Q: What are the two sequences?

A: The target is a DUF4398 domain-containing protein from Pseudomonadaceae, possibly just one domain of it: MGCTSADPAPTAQMELSEQALAQAQTIVGDTPSVLLEAAVHKLVLAREKMAQRDFRAARMLAEQAELDARLAEVRVINEKQGLAITQLNRQIKSVRRELESLQ

The starting binder is an antibody Fv, numbered sequentially along each chain: VH: EVQLVESGGGLVKPGGSLRLSCAASGFTFSSYIMNWVRQAPGKGLEWVGRIKIKASGAPTDYAAPVKGRFTISRDDSKNTLYLQMNSLKSEDTAVYYCTTGLVGSVPGIGFGYWGQGTLVTVSS VL: QSVLTQPPSVSGAPGQRVTISCTGSSSNTGISSLVYWYQQLPGTAPKLIIYGNTYRPSGVPDRFSASKSGPSASLAITGLQAEDEADYYCQSGDYSLGGAVVFGTGTKVTVL

Co-folded model of the target and the binder:
């Protein structure tokens, strides 16, 4: 049961979670993300708990959704940076070979 | 309650133009990626295109068969999605659905909310 | 172009289990990651019944379930009921084409 009558509606956390999903989606773009889908699922469940006035459960699910969204964002940023480093290394090797052939 | 209501369908001759509207309510429209999906009579579902939120510059993507002929736009002050269809062909005959995801800020690959559809018939 | 192939039809008696397959036609299909399922009752708009490979939206009974293994996905309906007679579509993305949305060819479920 907990203190459901004493727990305030977690409207601020719900807004933060929706904003975190929006930001993560901007970075993830059209790349499929299991973490982002899990975040969506948790936010859908949080909305159901809000309608039931189970505000403790709603807050916990919304916090988990925010964390999954931020993890999805970080994973995509890391993957994009790794690919950029790999591509740059290939370009450096190509330029070095061209310079060597001029000697 | 989320509602999506399409309008503007009708009969049009090949080469003609038509503008569809989708009136949205029950959610913060400006935060939702919006899509058009069509279904030719007796056929399956076909994605037409999408428009992302204005906070991201409202970029659009289109399926190959409609690219260059169809334009998706949105008016967030009116909670309305539009589909401008030009150079219509008989193969564009379909019911056109306005759709969006369960959570508006997440990609519209999965479509949780649908309108009732509006029929566009392209025939001479 | 990516194609998601489904059987044209499946059938079962009330109370039975039916399954619907959804298979990508190439190694570059969007089915490799995330799959969504829709039910379309006659004369109505499609309804999302599975998202993110396995999640059910509120109000979808647990006799609907889905799974994915590599390029193949499957929707299962257990305890088949007359109301389940509908067209079913899988859907994924083709991320080699900028995230284009791809629907499956559709499966008609008949309740005998």
């Amino acid at each position: 049961m907990g203190c459901t009558s004493a727990d305030p509606a977690p409207t601020a956390q719900m807004e933060l979670s929706e904003q975190a999903l929006a930001q993560a989606q901007t970075i993830v773009g059209d790349t499929p993300s299991v973490l982002l889908e899990a975040a969506v699922h948790k936010l859908v469940l949080a909305r159901e708990k809000m309608a039931q006035r189970d505000f403790r459960a709603a807050r916990m699910l919304a916090e988990q959704a925010e964390l999954d969204a931020r993890l999805a964002e970080v994973r995509v940023i890391n993957e994009k940076q790794g690919l950029a480093i790999t591509q740059l290394n290939r370009q450096i090797k190509s330029v070095r070979r061209e310079l060597e052939s001029l000697q | 309650e989320v509602q999506l209501v399409e309008s503007g369908g009708g009969l049009v001759k090949p080469g003609g133009s038509l503008r569809l509207s989708c009136a949205a309510s029950g959610f913060t429209f400006s935060s939702y990626i919006m899509n058009w999906v069509r279904q030719a009579p007796g056929k399956g579902l076909e994605w037409v295109g999408r428009i992302k939120i204005k906070a991201s510059g409202a970029p659009t993507d289109y399926a190959a068969p409609v690219k260059g002929r169809f334009t998706i736009s949105r008016d967030d002050s009116k909670n309305t999605l539009y589909l401008q269809m030009n150079s219509l062909k008989s193969e564009d005959t379909a019911v056109y659905y306005c759709t969006t995801g369960l959570v508006g800020s997440v990609p519209g690959i999965g479509f949780g909310y649908w309108g009732q559809g509006t029929l566009v018939t392209v025939s001479s | 172009q990516s194609v998601l192939t489904q059987p044209p039809s499946v059938s079962g008696a009330p109370g039975q289990r039916v399954t619907i397959s959804c298979t990508g036609s190439s190694s570059n299909t969007g089915i490799s990651s995330l799959v969504y399922w829709y039910q379309q009752l006659p004369g109505t708009a499609p309804k999302l019944i599975i998202y993110g490979n396995t999640y059910r939206p509120s109000g979808v009974p647990d006799r609907f379930s889905a799974s994915k293994s590599g390029p193949s996905a499957s929707l299962a309906i257990t305890g088949l009921q007359a109301e389940d007679e509908a067209d079913y579509y899988c859907q994924s993305g083709d991320y080699s084409l900028g995230g284009a949305v791809v629907f499956g060819t559709g499966t008609k479920v008949t309740v005998l």

Q: Where is the site?

A: It covers the target's helical stretches from Glu18 to Val28 and Leu36 to Glu48, plus the loop between them. At the start, heavy-chain CDR-H3 lies against a largely hydrophobic patch including target Leu21, Val40, Leu43 and Val44. The light chain meets target Pro32, Glu37 and His41, while heavy-chain Arg50 and Lys52 form salt bridges with target Asp30. All structures and binding outcomes here are computed, with nothing measured in a laboratory.

Q: The first step is heavy-chain K52R+I109V, in CDR-H2 and CDR-H3. What happens?

A: The pair is predicted to impair binding severely. Lys52 pairs with target Asp30, while Ile109 has no consistent contact. Arginine keeps the charge and valine is only a little smaller, yet the variant cannot be placed reliably on the target. The contacts do not explain so large a loss.

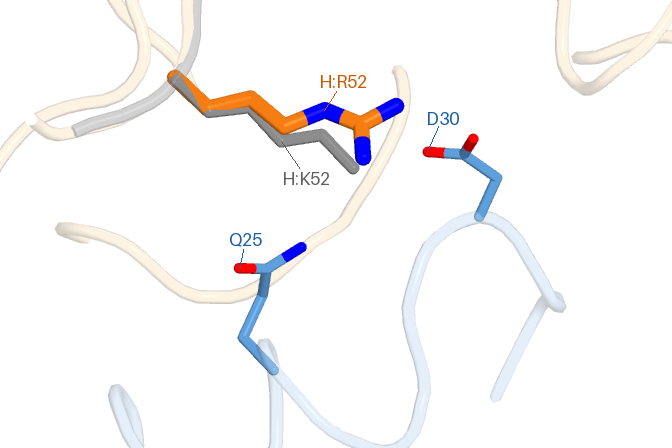
Heavy-chain K52R is overlaid on the earlier pose near target Gln25 and Asp30, with the old side chain gray, the new one orange and target residues blue. Throughout, dashed lines are the polar contacts of just the one model drawn; the description keeps to bonds found in a majority of the models.

Q: What about light-chain Y36W+Y51R, in CDR-L1 and the framework?

A: This is computed to be highly unfavorable. Tyr36 rests against and hydrogen-bonds to target Glu37, and Tyr51 does the same with target His41. No dependable pose emerges afterward. Tryptophan adds bulk and arginine trades a flat ring for a flexible charge, so either could be responsible.

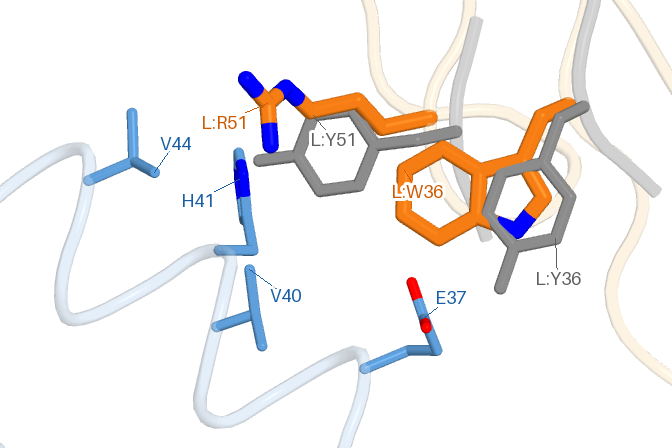
Light-chain Y36W+Y51R is overlaid on the earlier pose near target Glu37, Val40, His41 and Val44.

Q: And light-chain G99I, in CDR-L3?

A: It is predicted to impair binding. Gly99 only grazes target Asp30, and with isoleucine the docking becomes uncertain. A branched hydrophobic group may be a poor neighbor for a carboxylate, or the loop may need glycine's flexibility.

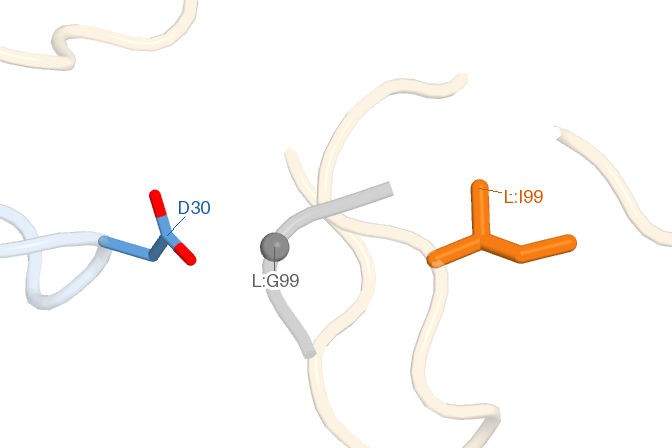
Light-chain G99I is overlaid on the earlier pose beside target Asp30.

Q: How does heavy-chain L102K, in CDR-H3, fare?

A: Binding is predicted to be greatly impaired. Leu102 sits against target Val44, and its backbone hydrogen-bonds to target Arg47. The lysine variant has no trustworthy pose, plausibly because it brings a positive charge to a hydrophobic contact beside another positive charge.

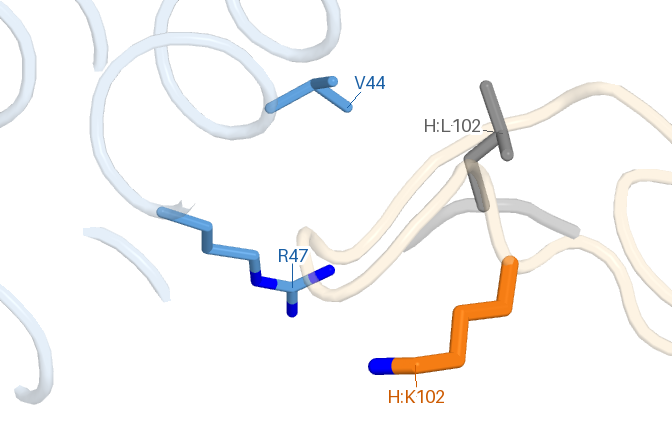
Heavy-chain L102K is overlaid on the earlier pose near target Val44 and Arg47.

Q: What does heavy-chain R50N+P107S do, across CDR-H2 and CDR-H3?

A: The combination is computed to be strongly unfavorable. Arg50 bridges to target Asp30 and Pro107 leans on target Gln25, but the variant's position is unresolved. Asparagine removes the charge and serine may loosen the loop; their effects cannot be separated. The starting design remains the running best.

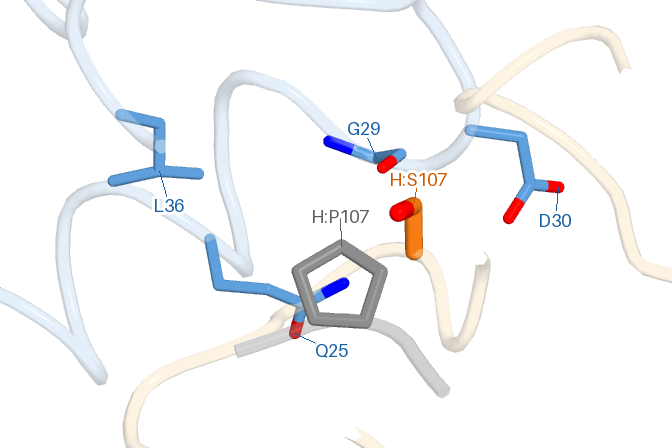
Heavy-chain P107S is overlaid on the earlier pose near target Gln25, Gly29, Asp30 and Leu36.

Q: What comes of light-chain Y36N, in CDR-L1?

A: It is predicted to improve binding greatly, and it becomes the running best. Tyr36's packing and hydrogen bond with target Glu37 disappear, Asn36 makes no lasting contact, and the antibody shifts. Heavy-chain Val103 leaves target Val40 for Glu18 and Val44, and heavy-chain Ser105 hydrogen-bonds to Glu18. The heavy chain also gives up Lys52's salt bridge and Leu102's backbone bond to target Arg47. Removing the ring seems to permit a better overall fit, even at the cost of attractive individual contacts.

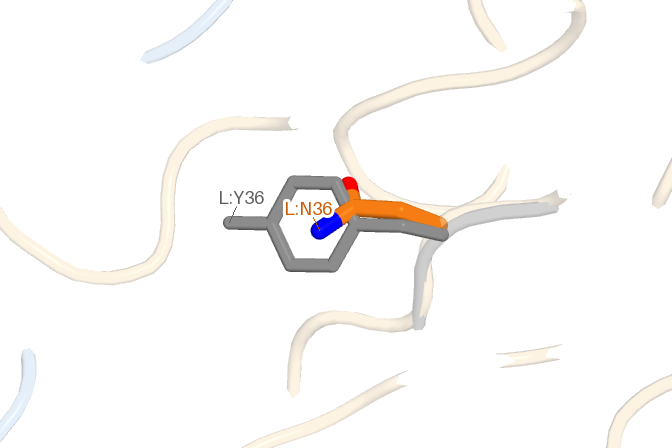
Light-chain Y36N is shown with the old binder overlaid on the new pose, and no target residue is near enough to draw.

Q: With Asn36 in place, what of light-chain Y55R, in CDR-L2?

A: That change is computed to be unfavorable. Tyr55 lies against target Glu37 and His41, whereas arginine keeps only His41. No salt bridge to Glu37 appears, suggesting that a broad ring serves better here than an opposite charge.

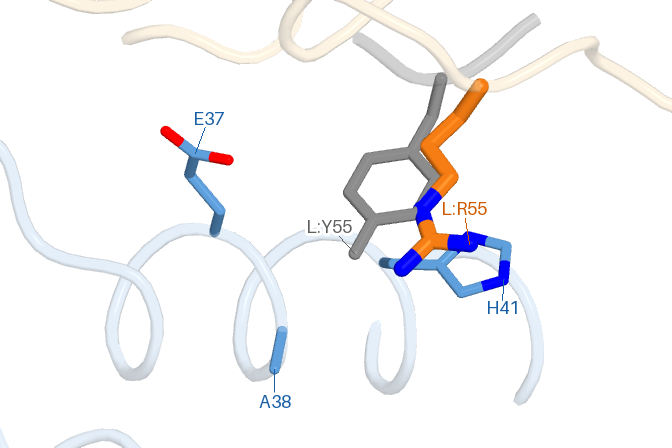
Light-chain Y55R is shown with target Glu37, Ala38 and His41.

Q: And light-chain L34W, in CDR-L1?

A: The prediction is that it impairs binding. Leu34 touches target Leu36 and Glu37; tryptophan keeps Leu36 but swaps Glu37 for Val40. Light-chain Ile31 and Ser58 gain contacts with target Gln25 and Glu48, respectively. However, light-chain Ser33 loses its hold on target Gly29 and Asp30, and light-chain Asn53 stops packing against Glu37. The larger ring probably displaces its neighbors.

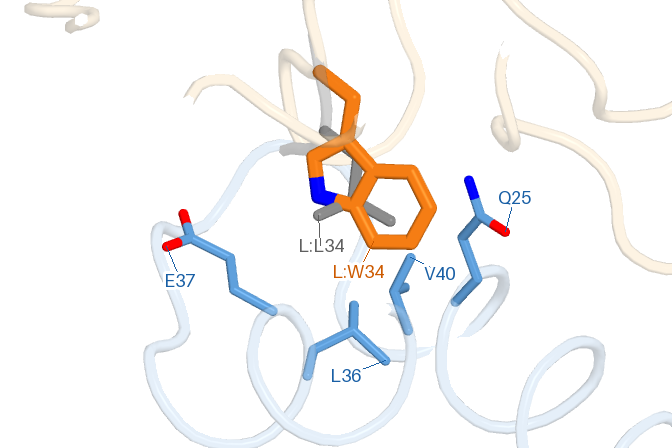
Light-chain L34W is shown with target Gln25, Leu36, Glu37 and Val40.

Q: What happens with light-chain G52L, in CDR-L2?

A: It is predicted to impair binding sharply. Gly52 just brushes target Glu37 and Val40. Leucine settles against Val40, but the pose moves. Heavy-chain Tyr32 gains a hydrogen bond to target Arg47, while heavy-chain Val103 and Ser105 lose target Glu18 and light-chain Ser33 loses its bond to target Gly29. There appears to be little room for a side chain here.

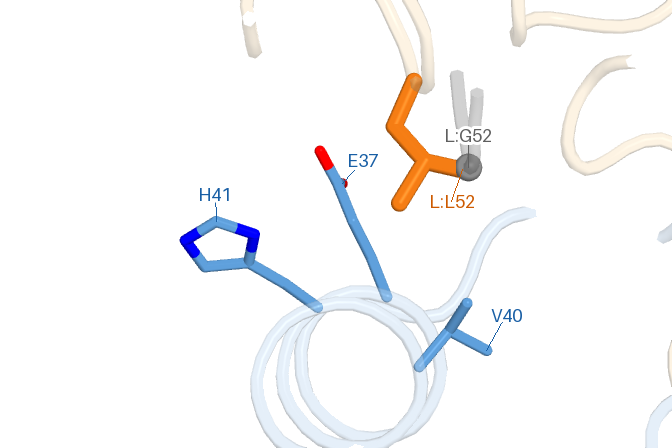
Light-chain G52L is shown with target Glu37, Val40 and His41.

Q: How about light-chain T54Y, in the same loop?

A: Predicted binding is essentially unchanged, so the change is not kept. Thr54 has no regular partner, while tyrosine contacts and hydrogen-bonds to target Glu37. Light-chain Leu34 also gains target Val40, but light-chain Asn53 loses its packing with Glu37. The gains and the loss may simply cancel.

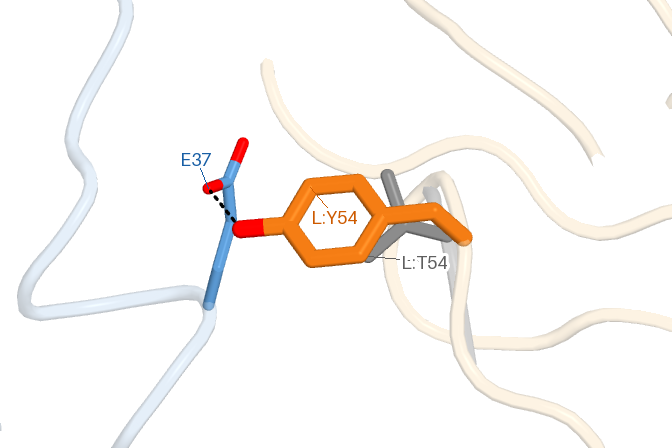
Light-chain T54Y is shown with target Glu37.

Q: What does heavy-chain S105N+I109V do, within CDR-H3?

A: The pair is computed to be favorable and joins light-chain Y36N in the running best. Ser105's hydrogen bond to target Glu18 gives way to packing by asparagine, and Val109 keeps isoleucine's contact with target Val40. Light-chain Ser33 gains a hydrogen bond to the backbone of target Thr31. The fit may be subtly better, but neither change can claim the credit alone. I109V also appears in the unfavorable first step, with a different partner and background.

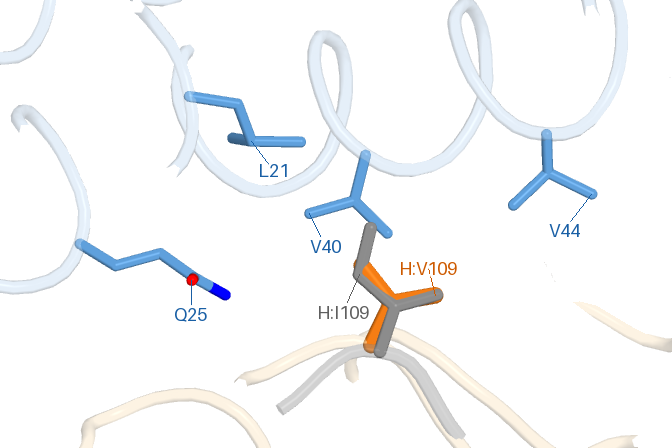
Heavy-chain I109V is shown with target Leu21, Gln25, Val40 and Val44.

Q: And light-chain S32P+G52P, in CDR-L1 and CDR-L2?

A: Together they are predicted to impair binding heavily. Ser32's faint contact with target Gly29 and Asp30 vanishes, while Pro52 presses on target Glu37 and Val40 where glycine only skims Glu37. Heavy-chain Asn105 gains a backbone bond to target Glu18. In the light chain, though, Ser33 loses its bonds to target Gly29 and Thr31, and Tyr51 loses its packing against target His41. Either proline could distort its loop, and crowding at position 52 would fit the leucine result.

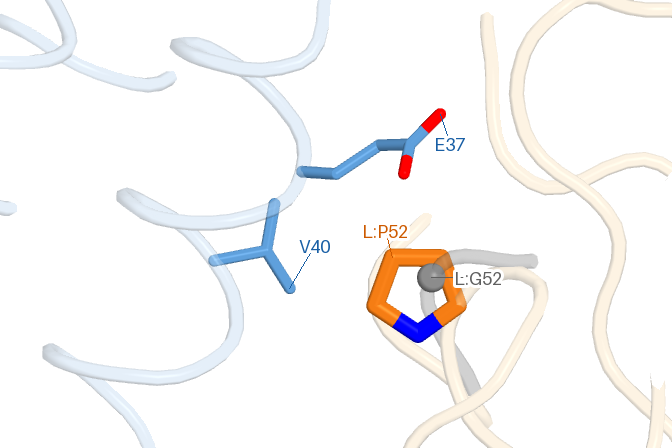
Light-chain G52P is shown with target Glu37 and Val40.

Q: How does light-chain L34Y, in CDR-L1, turn out?

A: It is computed to be unfavorable. In the running best, Leu34 touches target Gln25, Leu36 and Glu37. Tyrosine adds a hydrogen bond to Gln25 and trades Leu36 for Val40. Meanwhile heavy-chain Asn105 and Val109 lose target Glu18 and Val40, respectively, and light-chain Ser33 loses its bond to target Gly29. As with tryptophan, an aromatic ring seems too bulky.

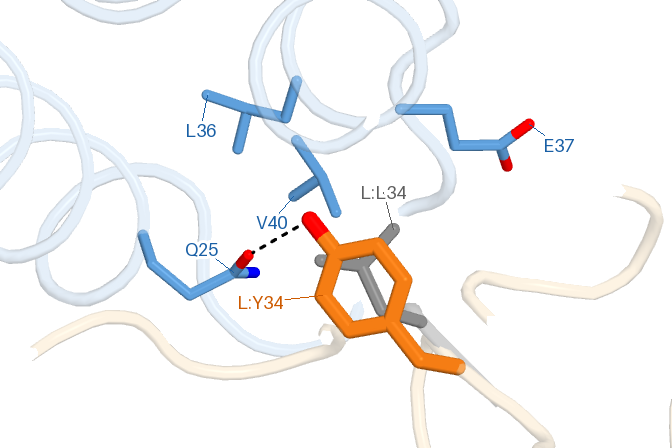
Light-chain L34Y is shown with target Gln25, Leu36, Glu37 and Val40.

Q: What about heavy-chain Y32Q, in CDR-H1, with light-chain N53H, in CDR-L2?

A: This step is predicted to impair binding substantially. Tyr32 hardly reaches target Arg47, whereas Asn53 lies against and hydrogen-bonds to target Glu37. The variant yields no convincing complex. Disturbing the Glu37 contact is a plausible cause, but the heavy-chain change may also matter.

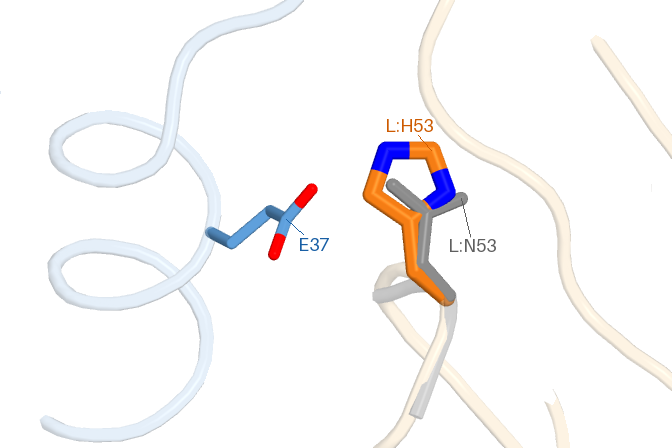
Light-chain N53H is overlaid on the earlier pose beside target Glu37.

Q: And light-chain G30N, in CDR-L1?

A: It is computed to be about neutral and is not carried forward. Gly30 has only a glancing contact with target Asp30, and asparagine finds no stable partner, so the position seems peripheral.

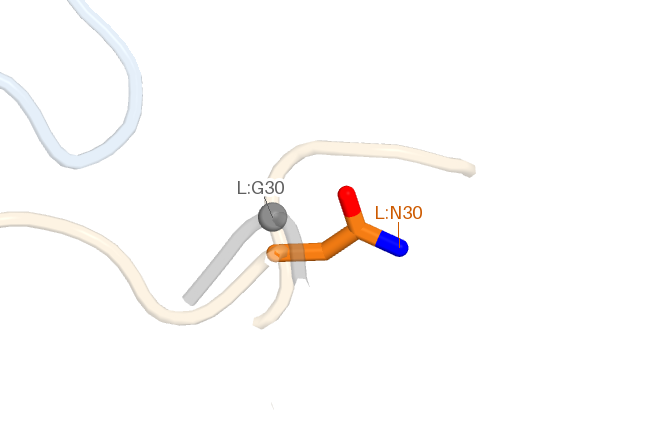
Light-chain G30N is shown, with no target residue near enough to draw.

Q: Which design is best overall?

A: The one carrying light-chain Y36N and heavy-chain S105N+I109V. Its interface is modelled with confidence, and its predicted binding is far better than the starting design's. Its sequence is: VH: EVQLVESGGGLVKPGGSLRLSCAASGFTFSSYIMNWVRQAPGKGLEWVGRIKIKASGAPTDYAAPVKGRFTISRDDSKNTLYLQMNSLKSEDTAVYYCTTGLVGNVPGVGFGYWGQGTLVTVSS VL: QSVLTQPPSVSGAPGQRVTISCTGSSSNTGISSLVNWYQQLPGTAPKLIIYGNTYRPSGVPDRFSASKSGPSASLAITGLQAEDEADYYCQSGDYSLGGAVVFGTGTKVTVL

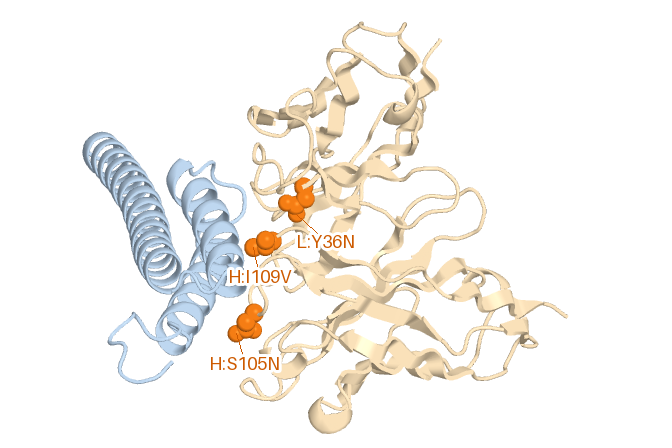
The final complex shows the target in pale blue, the binder in pale orange and the side chains that differ from the start as orange spheres.

Q: What does this target want from a binder?

A: The predictions favor aliphatic side chains at heavy-chain 102, 103, 106 and 109, covering target Leu21, Ala22, Val40, Leu43 and Val44. Heavy-chain Asn105 adds a neutral polar group against target Glu18, and the backbone of heavy-chain Gly108 bonds to target Gln25.

In the light chain, the favored design has aromatic Tyr51 and Tyr55 around target His41, and Tyr95 against target Gln25 and Thr26. Small polar residues supply hydrogen bonds, Asn53 to target Glu37 and Ser33 to the target loop's backbone. Space appears to matter too, with asparagine preferred to tyrosine at light-chain 36, leucine to aromatics at 34, and glycine retained at 52.

The predictions argue against positive charges at heavy-chain 102 and light-chain 55, isoleucine at light-chain 99, and added bulk that gains a local contact while pulling neighboring residues off the target.